# A minibinder helix against a tail fiber assembly protein

The starting design is a 74-residue minibinder that lays its second helix against a mostly helical surface of its target, a tail fiber assembly protein.

Target sequence: MDNPETLLPKFFAFEDALMLEHVEGAIEITEQQYNEALAAKIAGRKAFVRDGELVIFSGIMRPIWNCEDGSTKEIDEQELIPEGWTDKERKTAFDRWMDGEWVTDISAKYIDEFNQVDNLRRSLYFAMVDQLASEANIKRLQGKEAEAIELERQAIAAREKIQLDHPWPVNPEA

Starting design: SELSPSQQAAAEILKGSNKFPIMVLEFKRLAWDNGLLTAEGAARVERLKQQAHAKLKAEFPEYDDEVFLWFLNH

Predicted complex (target, then binder):
């Protein structure tokens, strides 16, 4: 009863509880583990027994990706990845989860990139080209042919510059 | 409002193969490069549309002309 070993404090964990006395099913842990788990709990992080070992959530978050829809969320680095999720980064919205890896749908990516350029060009035509063409029409109705021709030239030049500045993406099947 | 039969077919095509949408995009690329600022440019775009329609029909004979025209006009 009085030997030094019986006087040393002992520390235990059972499920999500920390203890100073043994109970059935508890595992013995070190003082350092007890103090770290207690600090984690005070900080609002989880600490519990998993598969016979004390797990202490570090508060360091990492991203995971849903294999079905590609959505992302963060979990603690000590948290097990839920079924249907992966820690392999989904790099594009066109990646599909296939046989344990992300596979990019290159054709779908091209279609999206083309449509983005098309939408941008149309917006710029509306803002910068259509006004000049409309003014040219007005000048022509007023009998001011030379002014109409100059405005049309400016409209064409603006349109060509927009096309040069915003080229179509390269078709991957070319 | 409710989707027309052509719009329903278009939605189904977009969920399937990417080949059809890419053929439409190649027409759009050529059409914009020719422009619509002149009657000559508009006529060239119309000829390009007719050619794209014929190519789509040859490659995808299972679809109606309404479907092809929907994609080529939108």
């Amino acid at each position: 009863m009085d030997n030094p070993e019986t006087l040393l404090p002992k520390f235990f964990a059972f499920e999500d509880a920390l203890m100073l006395e043994h109970v059935e099913g508890a595992i013995e842990i070190t003082e350092q583990q007890y103090n770290e788990a207690l600090a984690a709990k005070i900080a609002g992080r989880k600490a519990f027994v998993r598969d016979g070992e004390l797990v202490i959530f570090s508060g360091i978050m990492r991203p995971i990706w849903n294999c079905e829809d590609g959505s992302t969320k963060e979990i603690d680095e000590q948290e097990l990845i839920p079924e249907g999720w992966t820690d392999k980064e989904r790099k594009t919205a066109f990646d599909r989860w296939m046989d344990g890896e992300w596979v990019t749908d290159i054709s779908a990516k091209y279609i999206d990139e083309f449509n983005q350029v098309d939408n941008l060009r149309r917006s710029l035509y509306f803002a910068m080209v259509d006004q000049l063409a409309s003014e040219a029409n007005i000048k022509r109705l007023q009998g001011k042919e030379a002014e109409a021709i100059e405005l049309e030239r400016q409209a064409i030049a603006a349109r060509e510059k927009i096309q040069l500045d915003h080229p179509w993406p390269v078709n991957p099947e070319a | 409002s409710e989707l027309s039969p052509s719009q329903q077919a278009a939605a189904e095509i977009l969920k399937g193969s990417n080949k059809f949408p890419i053929m439409v995009l190649e027409f759009k690329r050529l059409a914009w490069d020719n422009g619509l600022l002149t009657a000559e440019g508009a006529a060239r775009v119309e000829r390009l549309k007719q050619q794209a329609h014929a190519k789509l029909k040859a490659e995808f004979p299972e679809y109606d002309d309404e479907v092809f025209l929907w994609f080529l006009n939108h």

Every judgment of binding here comes from a prediction, and the structures too are computed rather than measured.

At one end of the helix, binder Asn18, Pro21, Ile22 and Leu25 gather around target Ile111. In the middle, binder Glu26 makes hydrogen bonds while Lys28 and Arg29 lean on target Phe114. At the other end, binder Trp32 sits among target Asp118, Arg122, Tyr125 and Trp168, and Leu37, in the following loop, rests on target Ile156 and Arg159. Each candidate is compared with the working design, meaning the best one so far.

## The middle and C-terminal end of the helix

Mutating binder glutamate 26 to threonine is strongly disfavored by the calculation. The glutamate hydrogen-bonds to target Tyr110 and Asn171, whereas the threonine candidate cannot be placed reliably on the target. A short, neutral side chain probably cannot reach those partners.

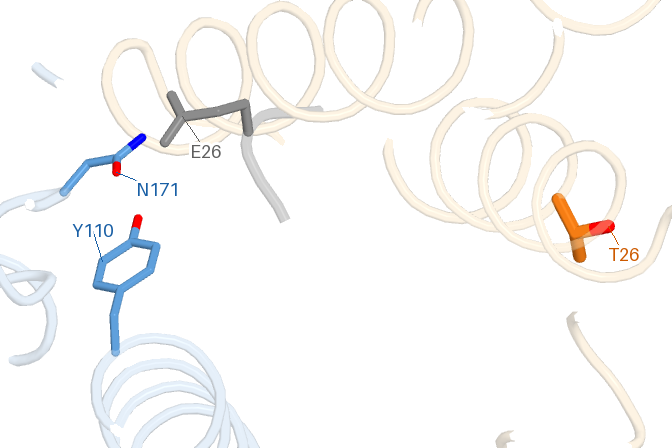
Glutamate 26 (gray) to threonine (orange), laid onto the earlier pose, with target Tyr110 and Asn171 in blue. The close-ups each come from a single predicted structure, whose polar contacts are dashed; the text follows the consensus of the predictions, so the two can differ.

Changing tryptophan 32 to lysine is also heavily disfavored. The tryptophan hydrogen-bonds to target Asp118 and lies against Arg122, Tyr125 and Trp168, with backbone hydrogen bonds to Arg159 and Gln163. Lysine yields no dependable model of the complex, plausibly because it brings positive charge into a site already rich in arginines.

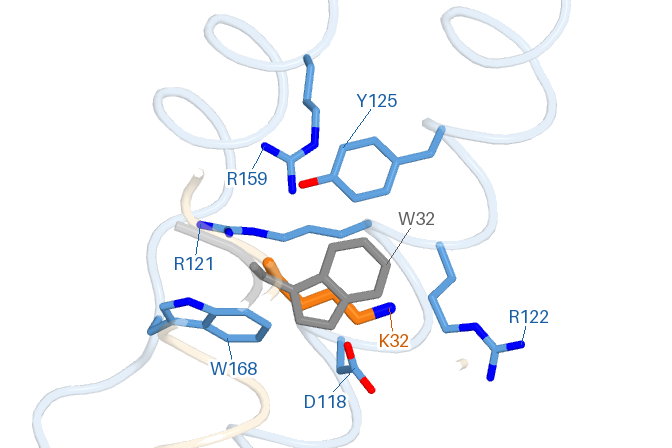
Tryptophan 32 to lysine, with target Asp118, Arg121, Arg122, Tyr125, Arg159 and Trp168.

The candidate with arginine 29 to phenylalanine is disfavored by a wide margin. Arginine lies along target Phe114 and Trp168, and with phenylalanine the binder's position becomes uncertain. Aromatic faces attract cations, so these rings may prefer a flexible, charged neighbor to another ring.

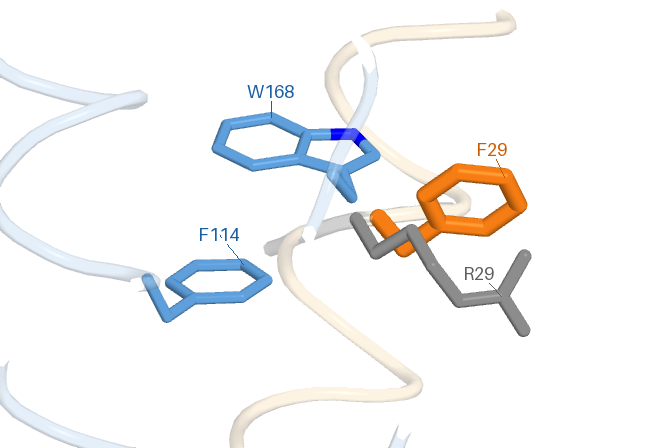
Arginine 29 to phenylalanine, with target Phe114 and Trp168.

Next door, lysine 28 to phenylalanine is strongly disfavored. The lysine touches target Phe114 but sits near the like charge of Arg122, so a neutral ring looks reasonable on paper. Yet no convincing arrangement emerges, and the contacts do not explain why. The start remains the working design.

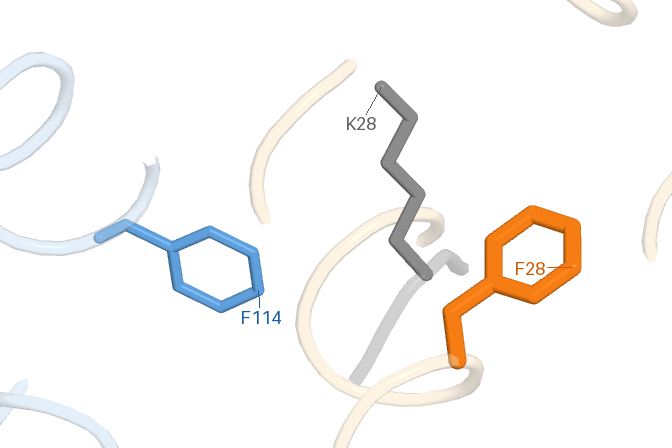
Lysine 28 to phenylalanine, laid onto the earlier pose, with target Phe114.

## The hydrophobic patch and its polar neighbors

One candidate pairs proline 21 to isoleucine with leucine 25 to asparagine, and the calculation strongly favors it. Binder Ile21 meets target Ile111 as the proline did, while Asn25 keeps the leucine's contact with target Phe114 but loses Ile111. Proline lacks a backbone amide hydrogen, so replacing it may steady the helix, though this candidate alone cannot separate the two effects. Both mutations enter the working design.

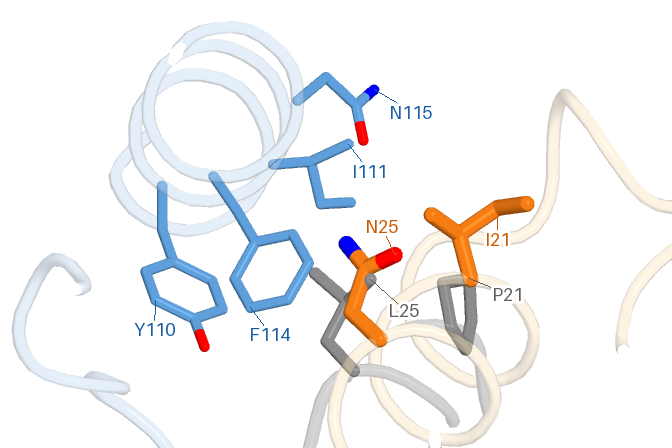
Proline 21 to isoleucine and leucine 25 to asparagine, with target Tyr110, Ile111, Phe114 and Asn115.

On this background, glutamate 26 to valine is disfavored. The glutamate's hydrogen bond to target Asn171 goes, and valine finds no lasting partner. Binder Trp32 also gains contact with target Gln163 while losing its hydrogen bond to Asp118. The missing polar interactions are the likely cost.

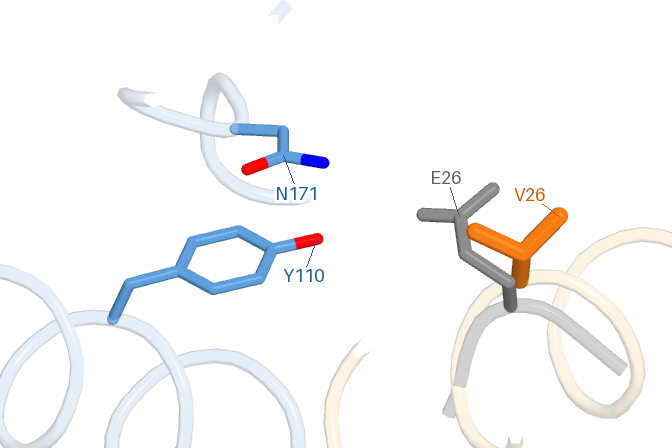
Glutamate 26 to valine, with target Tyr110 and Asn171.

Trimming aspartate 33 to alanine is sharply disfavored. The aspartate, late in the helix, only grazes target Arg121, Gln163 and Trp168. Alanine makes no consistent contact, and binder Trp32 no longer rests against target Arg121. A negative charge near that arginine may matter more than such light contact suggests.

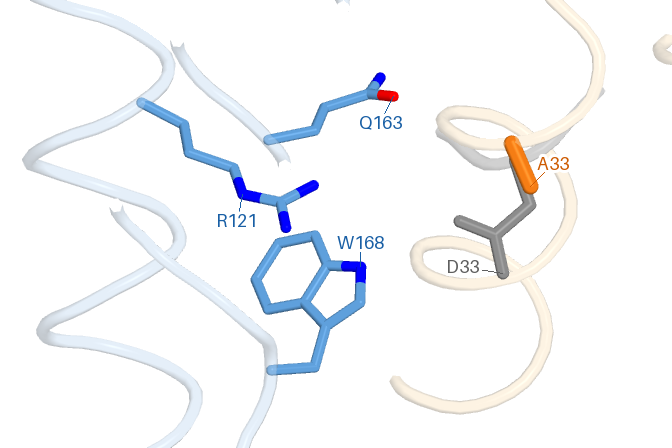
Aspartate 33 to alanine, with target Arg121, Gln163 and Trp168.

Enlarging asparagine 25 to tryptophan gives a candidate the calculation strongly disfavors. Asparagine sits against target Phe114, but with tryptophan the prediction fails to settle on a binding mode. The indole is probably too bulky for the space between the helices.

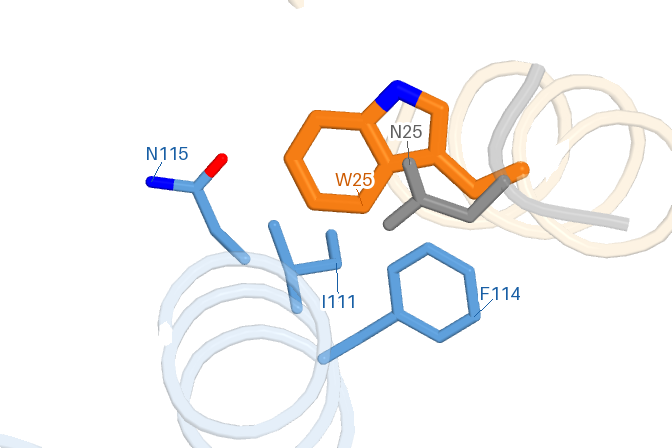
Asparagine 25 to tryptophan, with target Ile111, Phe114 and Asn115.

Arginine 29 to phenylalanine returns alongside leucine 36 to tryptophan, and the pair is heavily disfavored. Beforehand, the arginine lies on target Phe114 and Trp168, and the leucine, in the loop, just brushes target Arg159. Afterward the complex is too uncertain to read. The mutation at 29 was costly alone and could account for this, so little can be said about position 36.

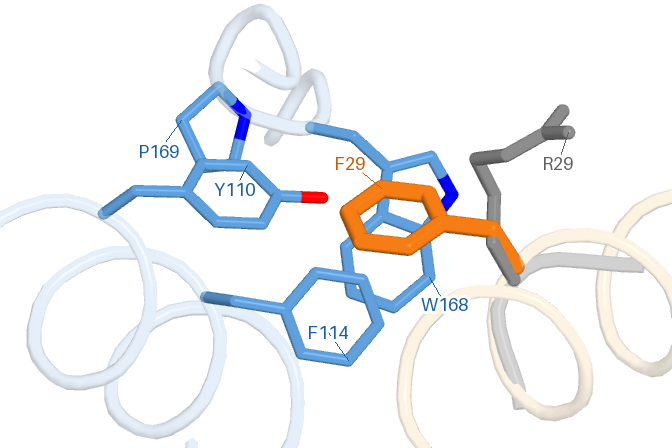
Arginine 29 to phenylalanine, laid onto the earlier pose, with target Tyr110, Phe114, Trp168 and Pro169.

With glutamate 26 to phenylalanine, the candidate is strongly disfavored. The ring makes no stable contact to replace the hydrogen bond to target Asn171, and binder Trp32 loses its contact with target Arg121. Small polar, small hydrophobic and aromatic replacements all fall short, which suggests that glutamate's reach and carboxylate are what count.

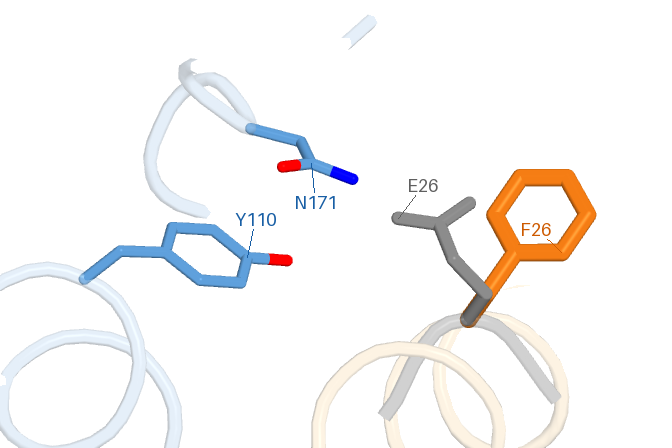
Glutamate 26 to phenylalanine, with target Tyr110 and Asn171.

Changing asparagine 25 to leucine, the starting residue, is favored by the calculation and is carried forward. Leucine spans target Ile111 and Phe114, where asparagine reaches only the latter, and presumably suits this nonpolar patch better. Elsewhere, binder Asn18 gains a hydrogen bond to target Asp105, binder Trp32 trades its hydrogen bond to Asp118 for contact with Gln163, and binder Leu37 leaves target Ile156. The working design now differs from the start only by Ile21, so the earlier paired gain can be credited to that mutation.

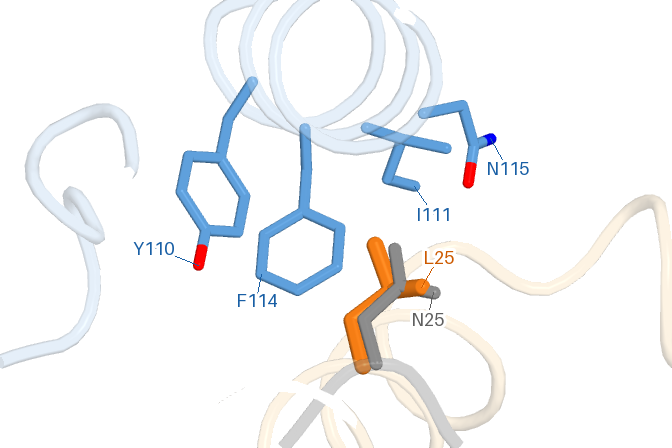
Asparagine 25 to leucine, with target Tyr110, Ile111, Phe114 and Asn115.

## The target's aromatic rings and arginine cluster

Mutating arginine 29 to leucine is disfavored by a large margin. Leucine still touches target Phe114 and Trp168, and binder Leu37 even regains target Ile156, so the contacts alone do not explain the result. Taken with the phenylalanine candidates, it suggests that the guanidinium group matters, perhaps through cation–π attraction.

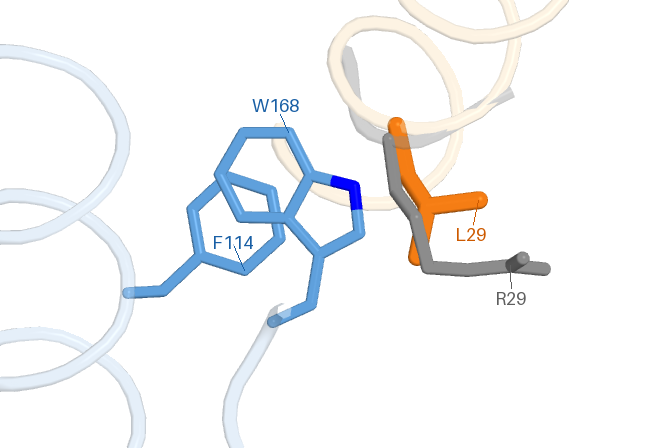
Arginine 29 to leucine, with target Phe114 and Trp168.

Tryptophan 32 to aspartate is favored, and it joins the working design. The tryptophan here lies against target Arg121, Tyr125, Arg159, Gln163 and Trp168. Aspartate keeps the contacts with Tyr125 and Trp168 and the backbone hydrogen bonds to Arg159 and Gln163. It adds salt bridges to Arg121 and Arg159 and a hydrogen bond to Tyr125. Pairing with the arginines apparently outweighs both the lost bulk and the nearby negative charge of target Asp118, a reading that also fits the lysine result.

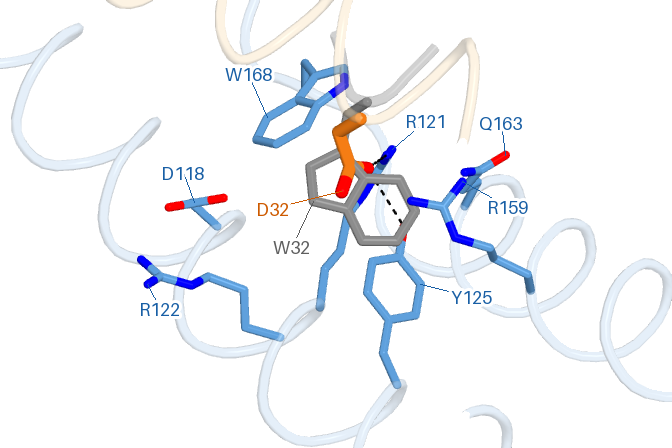
Tryptophan 32 to aspartate, with target Asp118, Arg121, Arg122, Tyr125, Arg159, Gln163 and Trp168.

Taking aspartate 32 to threonine is disfavored by the calculation. Threonine still meets target Tyr125 and Trp168 and keeps the backbone hydrogen bond to Arg159, but the salt bridges vanish along with the hydrogen bonds to Tyr125 and Gln163. A new salt bridge between binder Lys28 and target Asp118 seems not to compensate, which again points to the value of a carboxylate at 32.

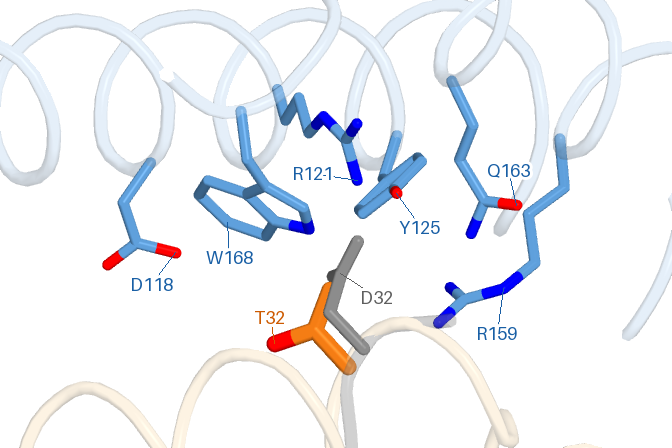
Aspartate 32 to threonine, with target Asp118, Arg121, Tyr125, Arg159, Gln163 and Trp168.

The mutation of leucine 25 to proline is strongly disfavored. Leucine covers target Ile111 and Phe114, while the proline candidate has no trustworthy placement. Proline in mid-helix probably distorts the backbone as well as removing that packing.

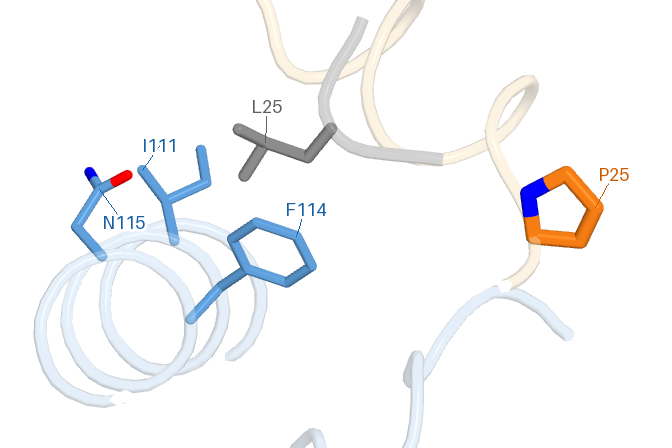
Leucine 25 to proline, laid onto the earlier pose, with target Ile111, Phe114 and Asn115.

## The interface as a whole

The best design of the series carries proline 21 to isoleucine and tryptophan 32 to aspartate. The calculation strongly favors it over the start, and its interface is predicted with confidence.

Final design: SELSPSQQAAAEILKGSNKFIIMVLEFKRLADDNGLLTAEGAARVERLKQQAHAKLKAEFPEYDDEVFLWFLNH

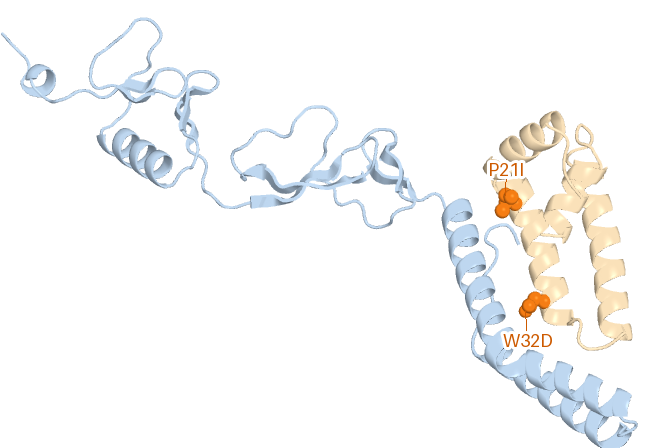
The final complex, with the target in pale blue, the binder in pale orange and the side chains that differ from the start, Ile21 and Asp32, as orange spheres.

The predictions favor an unbroken helix that is hydrophobic at one end and charged at the other. Around target Ile111 and Phe114, they prefer isoleucine to proline at binder position 21 and leucine at 25, with Ile22 packing alongside. At 25, asparagine costs something, and tryptophan or proline costs much more.

In the middle, they favor keeping binder Lys28 and Arg29 against the target's aromatic rings, where every hydrophobic replacement tried is strongly disfavored. Glutamate is preferred at 26 wherever it is tested, although it is not among the final model's steady contacts.

At the far end, the predictions favor aspartates at binder positions 32 and 33. Asp32 pairs with target Arg121 and Arg159, while Asp33 pairs with Arg121 and hydrogen-bonds to Trp168. The changes to avoid there are a positive charge at 32 and the loss of either carboxylate.